# Nanobody variants against a DUF1858 protein

The target was a DUF1858 domain-containing protein, possibly represented here by a single domain. Its binding site was a mostly helical surface beside a short loop.

Target sequence: MKEVDLKKSVHDLTETYPELIGILKELGFLGVANGVMRNTVGRVTTIPQGAQKMGKDLGEVIKILEASGFQIKP

Starting nanobody: QVQLVESGGGLVQAGGSLRLSCAASGSTSGIEAMGWYRQAPGKQRELVAAISDAGNTYYADSVKGRFTISRGNAKNTVYLQMNSLSVEDTAVYYCAAVAIVYDSGGRTIVQNFYWGQGTQVTVSS

The predicted pose of the binder on its target:
Amino acid sequence: MKEVDLKKSVHDLTETYPELIGILKELGFLGVANGVMRNTVGRVTTIPQGAQKMGKDLGEVIKILEASGFQIKP
Amino acid sequence: QVQLVESGGGLVQAGGSLRLSCAASGSTSGIEAMGWYRQAPGKQRELVAAISDAGNTYYADSVKGRFTISRGNAKNTVYLQMNSLSVEDTAVYYCAAVAIVYDSGGRTIVQNFYWGQGTQVTVSS
Repeated sequence: MKEVDLKKSVHDLTETYPELIGILKELGFLGVANGVMRNTVGRVTTIPQGAQKMGKDLGEVIKILEASGFQIKP
Repeated sequence: QVQLVESGGGLVQAGGSLRLSCAASGSTSGIEAMGWYRQAPGKQRELVAAISDAGNTYYADSVKGRFTISRGNAKNTVYLQMNSLSVEDTAVYYCAAVAIVYDSGGRTIVQNFYWGQGTQVTVSS
């Protein structure tokens, strides 16, 4: 089962599910394709926080993640 | 351009404490995270602790419960409180800052890393 816990950091999520790197990059997230950024900013940022900084609707992000096969844990 | 100035390093006996400070100056808008790396002789530089502009923190497993990262009132200064120091904490400690610039559509345009000069921490047994 693929599960995205929205309380986890972007770093931890992309370590568990590397395919999230591509998905989040397409959504415009925080240089997630850059390993240094994942290991620094990504350790202190969650998906909801990144969406807020980018002005993106979290509901839309969740729908895209669900369409990609993930169950969402709020 | 961002300049980072560390202070607070020095020599301390094992079991002791030190507090490191890092002040960011210059074009500090867009800084979203600051933190501390360390590099011991012959080892790779490792992230020790980080704090975001929203206040989220990260600690390496080797320092959890002993080190605390915090921000000053102006949010351009970070501190690292280091307690229960051991010889294995001996290293040069580098302040780092990450600045991100977004376009009008919210996409990341620029990602900049800034490093301080480093401050030596030496823990004697």

Nothing was measured at the bench; all structures and binding outcomes were computed.

In the starting complex, the nanobody's CDR3 covered a hydrophobic patch formed by target Val36, Met37 and Val41. CDR2 gathered around target Arg43, Val44 and Gln49, and its Asp53 made a salt bridge with target Lys53. Framework residues Tyr37 and Leu47 rested against target Thr40. Numbering runs sequentially along each chain, without an antibody scheme. Each round mutated the best design so far, called the template.

## CDR2 and the edges of the site

Round 1 introduced A54F in CDR2, where the alanine only grazed target Gln49. Predicted binding improved, and this variant became the template. Phe54 lay against target Gln49, Gln52 and Lys53, and its ring probably helped by covering the aliphatic stems of these long polar side chains. Elsewhere, binder Ser52 gained a hydrogen bond to the backbone of target Val44, while binder Leu47 lost contact with target Thr40.

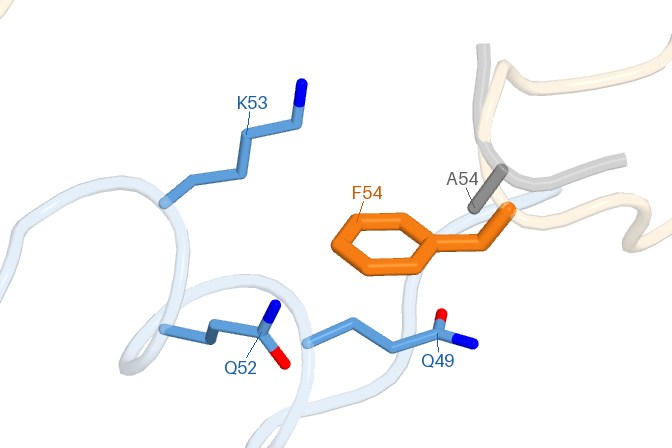
A54F is shown with the old side chain in gray, the new one in orange, and target Gln49, Gln52 and Lys53 in blue. Each close-up shows one of several predicted models, with close polar atoms joined by dashes; some don't hold up in repeat predictions, and the text doesn't count them.

Round 2, S52K+F54L, replaced both that ring and the serine bonded to target Val44. The variant was less likely to bind, by the model, and could not be placed reliably. A long, charged lysine may not have fitted the serine's space, though losing the ring could also have mattered.

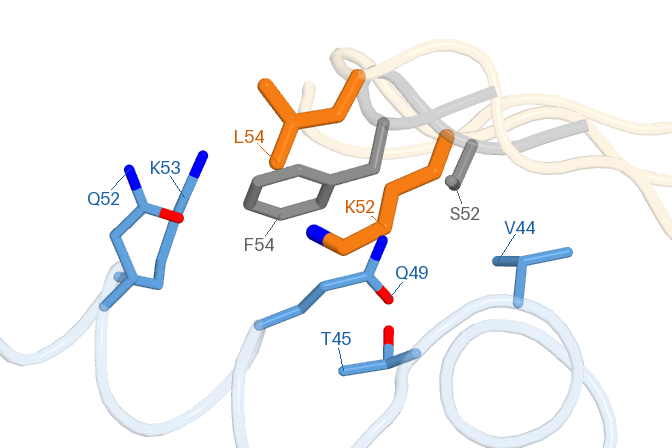
S52K+F54L is shown with target Val44, Thr45, Gln49, Gln52 and Lys53.

In round 3, T57Q+Q111F changed a CDR2 threonine that brushed target Val44 and a CDR3 glutamine that hydrogen-bonded to target Asn34 and leaned on Met37. Predicted binding was essentially unchanged, so the template stayed. Gln57 remained peripheral, while Phe111 met target Leu30, Gly31 and Met37, perhaps trading the hydrogen bond for packing of similar worth.

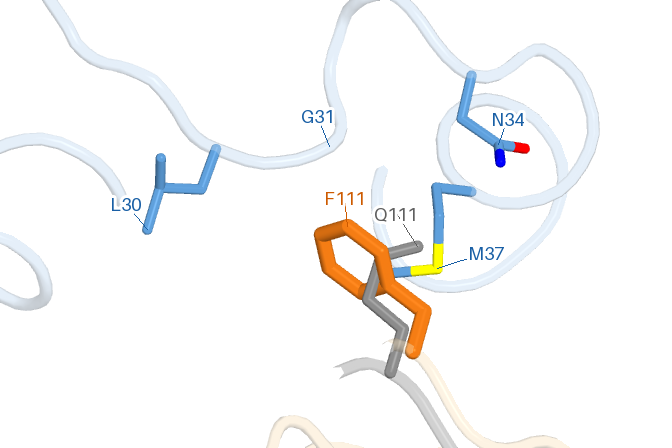
Q111F is shown beside target Leu30, Gly31, Asn34 and Met37.

Round 4 tried A50Y+T108Y at two marginal contacts, Ala50 of CDR2 near target Val44 and Thr108 of CDR3 near target Leu30 and Gly31. The pair underperformed in silico and was dropped. Tyr50 reached target Thr40 and Tyr108 reached target Leu30, so the contacts alone did not explain the loss.

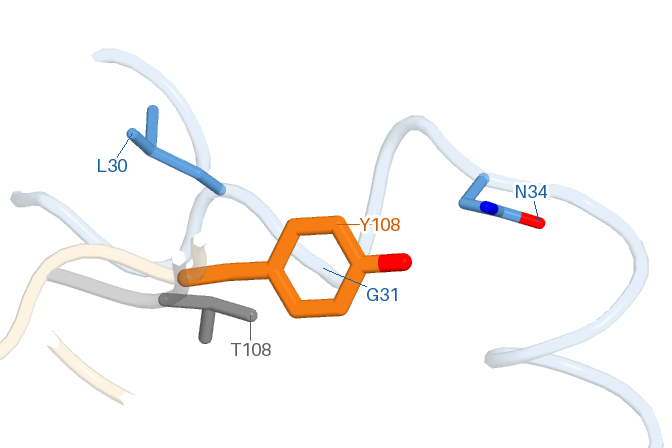
T108Y is shown near target Leu30, Gly31 and Asn34.

## CDR2 along target Arg43, Val44 and Gln49

Round 5 made the single mutation Y58L, at a tyrosine that lay against target Arg43. Predicted binding was sharply reduced, and no dependable arrangement of the complex emerged. An aromatic ring offers arginine a flat face for stacking and cation–π attraction, which leucine presumably could not replace.

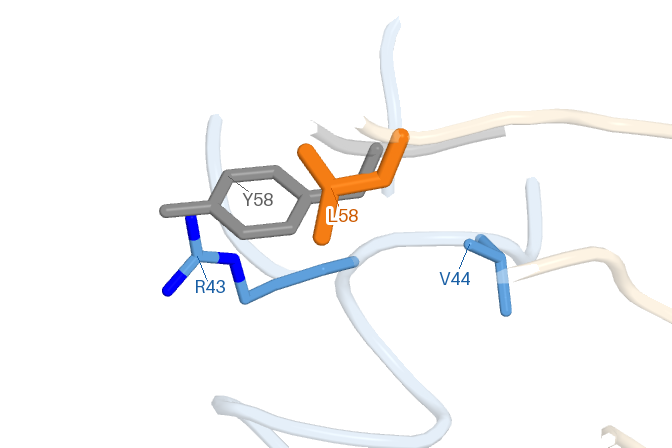
Y58L is shown with target Arg43 and Val44.

Round 6 combined N56S+V98I. Asn56 had touched target Val44 and hydrogen-bonded to Gln49, while Val98 of CDR3 sat on target Met37 and Val41. The combination was predicted to destabilize the complex. Both new residues kept their packing partners, but Ser56 lacked the bond to target Gln49, and binder Ser52 lost its backbone bond too. Serine may have been too short, or the larger isoleucine may have shifted the fit.

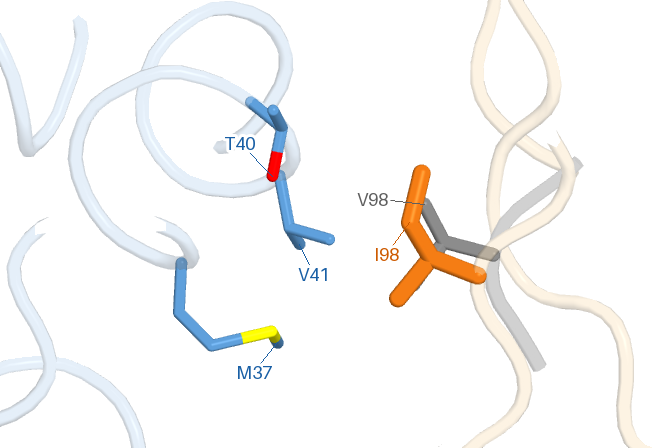
V98I is shown against target Met37, Thr40 and Val41.

In round 7, N56F changed only that asparagine between target Val44 and Gln49. By the model, binding became less likely, and the binder's placement was uncertain. Phenylalanine is bulkier and its side chain cannot make the hydrogen bond, which suggested that this position suited a compact amide.

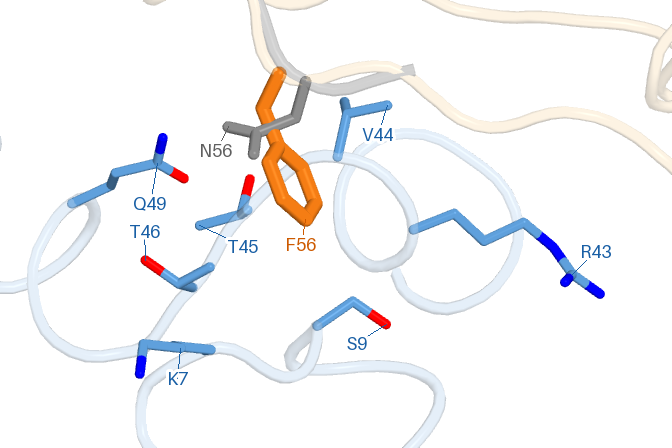
N56F is shown among target residues including Arg43, Val44, Thr45 and Gln49.

## Around target Lys53, Leu30 and Val44

Round 8 brought E32S+R107H. Glu32 of CDR1 had packed and formed a salt bridge with target Lys53, and Arg107 of CDR3 had contacted target Leu30. The variant performed on a par with the template in silico and was not kept. Ser32 only skimmed the lysine and His107 had no lasting contact, so neither original interaction appeared essential.

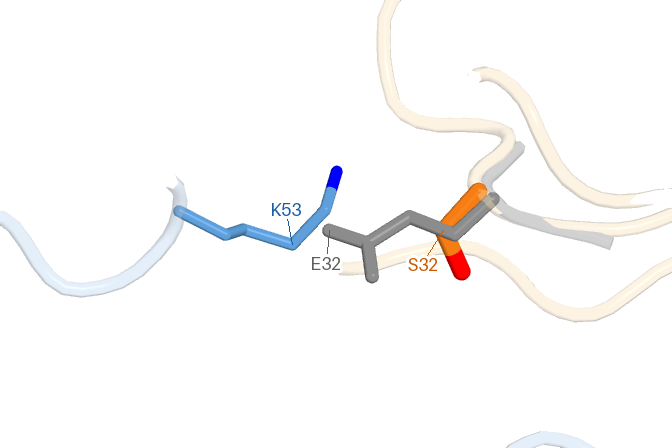
E32S is shown next to target Lys53.

Round 9, V98Q+R107Y, replaced the valine on target Met37 and Val41 along with the arginine on target Leu30. Predicted binding was reduced. Gln98 kept only the Val41 contact, and Tyr107 found no stable partner. Since losing the arginine had been tolerated in round 8, a polar amide on the hydrophobic patch seemed the likelier cause, although it was not tested alone.

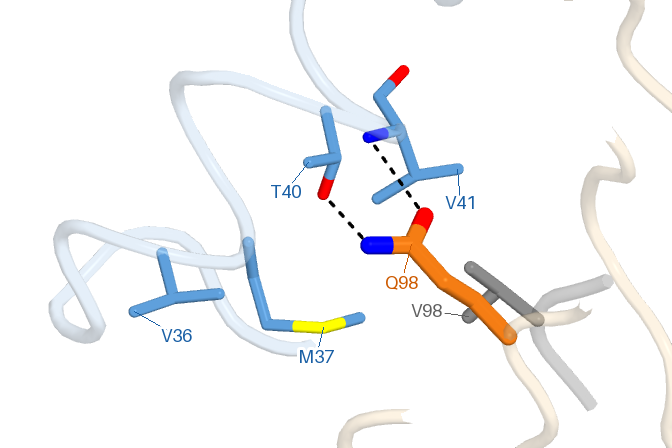
V98Q is shown with target Val36, Met37, Thr40 and Val41.

Round 10 paired S52Y+R107F, again altering the serine bonded to target Val44 and the arginine beside target Leu30. This variant badly underperformed in silico, with no trustworthy pose to inspect. A tyrosine crowding the target backbone would be consistent with the lysine result, but Phe107 could have contributed.

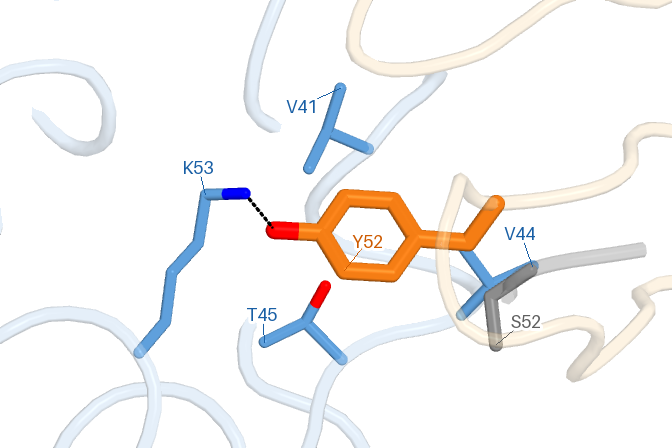
S52Y is shown with target Val41, Val44, Thr45 and Lys53.

## CDR3 over target Met37

In round 11, I100V+V110G trimmed an isoleucine resting on target Met37 and a valine with no persistent target contact. Predicted binding held about level, and the template still carried A54F alone. Val100 just reached the methionine and Gly110 stayed out of contact, suggesting some slack in this part of CDR3.

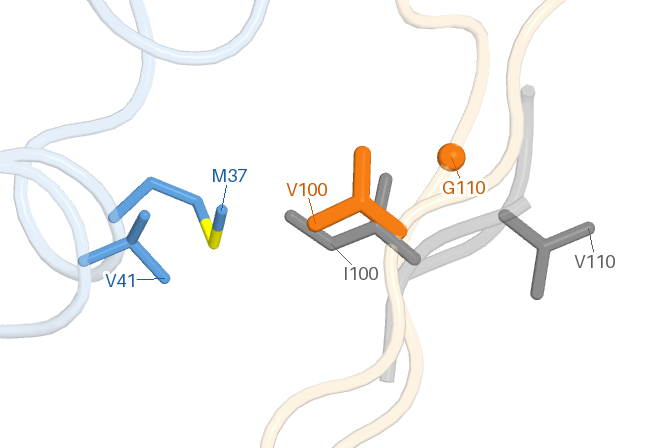
I100V+V110G is shown with target Met37 and Val41.

Round 12 introduced Q111W+F113S. Gln111 had engaged target Asn34 and Met37, and Phe113 had covered target Val36, Met37 and Thr40. The model rated the variant less likely to bind. Trp111 lay against target Leu30 and Met37 without the hydrogen bond, while Ser113 made no sustained contact. Uncovering the hydrophobic patch was a plausible cost, as was the bulk of tryptophan.

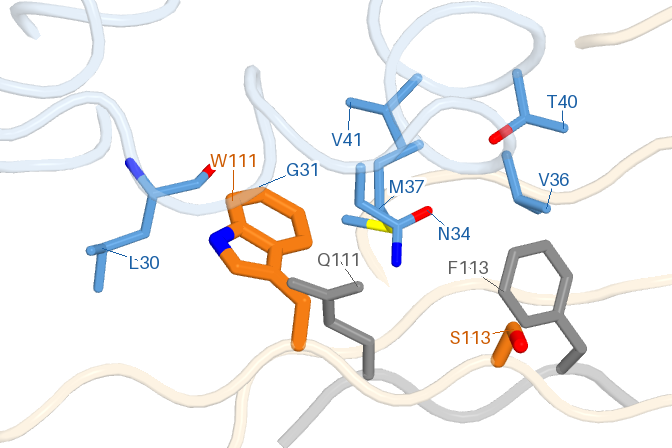
Q111W+F113S is shown with target residues including Leu30, Asn34, Val36, Met37 and Thr40.

## The polar contacts at target Gln49 and Lys53

Round 13 made two conservative mutations, E32D+N56Q, at the glutamate paired with target Lys53 and the asparagine touching target Val44 and Gln49. Together they reduced predicted binding. Asp32 kept the salt bridge but lost its packing, and Gln56 retained the asparagine's interactions. The contacts explained little, though the tolerance for Ser32 hinted that the longer amide at position 56 fitted less comfortably.

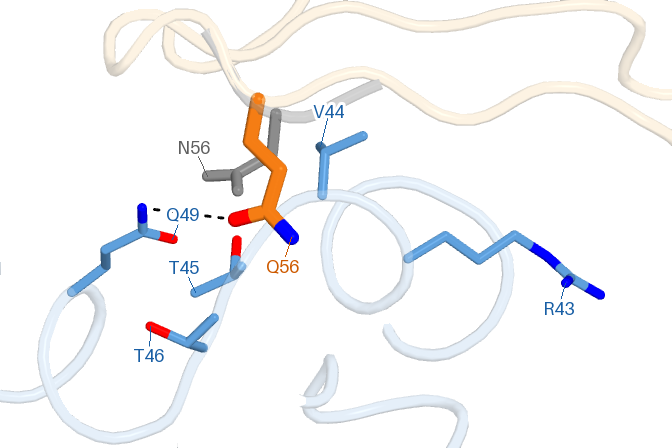
N56Q is shown with target Arg43, Val44, Thr45, Thr46 and Gln49.

## The flanks of CDR3

Round 14 tested Y102H+F113L. In the template, Tyr102 lightly touched target Lys53 and Met54, while Phe113 spanned target Val36, Met37 and Thr40. Predicted binding improved greatly, and both mutations entered the template.

His102 made no consistent contact, and Leu113 only brushed target Val36 and Met37. The gains lay elsewhere: binder Glu32 exchanged its packing on target Lys53 for Val41, binder Tyr37 regained contact with target Thr40, and binder Gln111 hydrogen-bonded to the backbone of target Gly31. Smaller side chains may have let the nanobody settle differently, with leucine keeping a nonpolar character that Ser113 had lacked. Neither mutation could be credited separately.

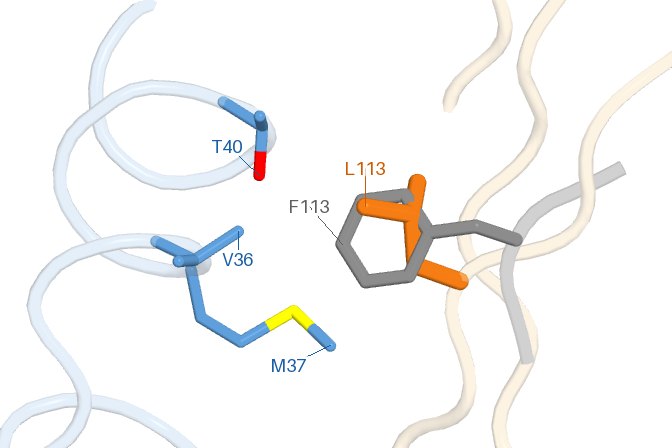
F113L is shown beside target Val36, Met37 and Thr40.

In round 15, T108P+N112K changed a threonine that now had no regular target contact and an asparagine at the fringe of target Met37. The variant outperformed the template in silico and replaced it. Pro108 packed against target Met54, while Lys112 stayed marginal. Binder Ile100 also gained contact with Met54, as it and Ile109 left target Leu30. Proline may have steadied the loop in a shape facing the methionine, although a contribution from lysine could not be excluded.

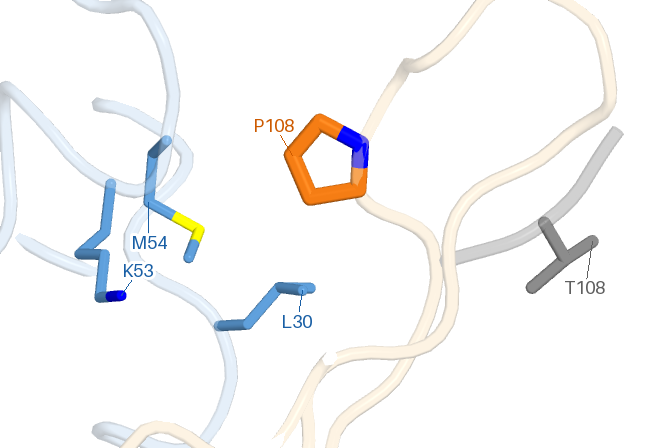
T108P is shown with target Leu30, Lys53 and Met54, the old binder superimposed on the new pose.

## CDR2 at the backbone of target Val44

Round 16 applied S52M alone to the serine that nestled against target Val44 and bonded to its backbone. The mutation was predicted to destabilize the complex severely and was not retained. Met52 touched target Val44, Thr45 and Gln49, but the hydrogen bond was gone. Binder Ala33 also lost its packing on target Val41, and binder Gln111 its bond to target Gly31. As with lysine and tyrosine, a large side chain here probably disturbed the seating of the nanobody.

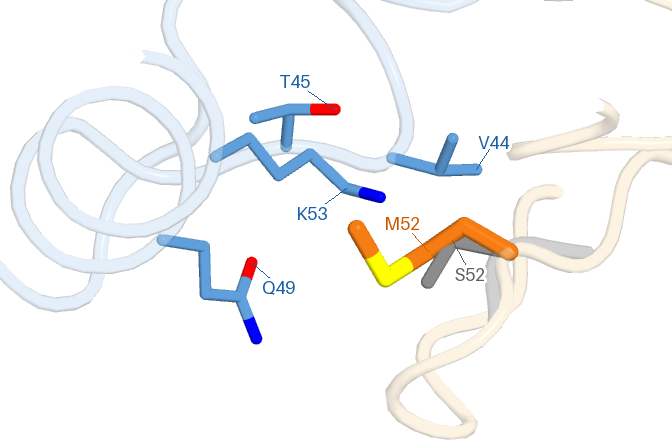
S52M is shown with target Val44, Thr45, Gln49 and Lys53.

## The interface as a whole

The best design came from round 15 and carried A54F+Y102H+T108P+N112K+F113L. It was far more likely to bind than the start, by the model, and its interface was predicted with confidence.

Final nanobody: QVQLVESGGGLVQAGGSLRLSCAASGSTSGIEAMGWYRQAPGKQRELVAAISDFGNTYYADSVKGRFTISRGNAKNTVYLQMNSLSVEDTAVYYCAAVAIVHDSGGRPIVQKLYWGQGTQVTVSS

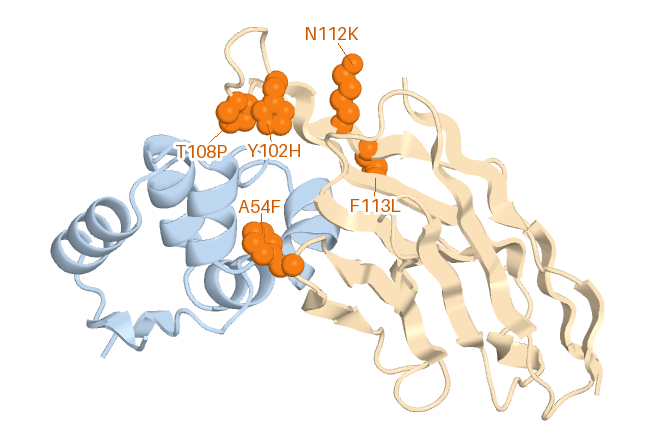
The final complex is shown with the target in pale blue, the binder in pale orange, and side chains that differ from the start as orange spheres.

Against this target, the predictions favored a closely fitted CDR2: a small hydrogen-bonding serine at position 52 for target Val44, an aromatic ring at 54 across target Gln49, Gln52 and Lys53, a short amide at 56 for Gln49, and tyrosine at 58 against target Arg43. Binder Asp53 supplied a salt bridge to Lys53 but was never varied.

In CDR3, they favored moderately sized nonpolar residues, with Val98 on target Met37 and Val41, and Ile100 and Pro108 on target Met54, alongside Gln111 bonding to the target loop. His102 with Leu113, and Pro108 with Lys112, were supported only as pairs. The predictions argued most firmly against bulk at binder position 52 and loss of the ring at 58, and also against replacing Asn56. Paired mutations gave more tentative reasons to avoid polar residues at 98 and 113.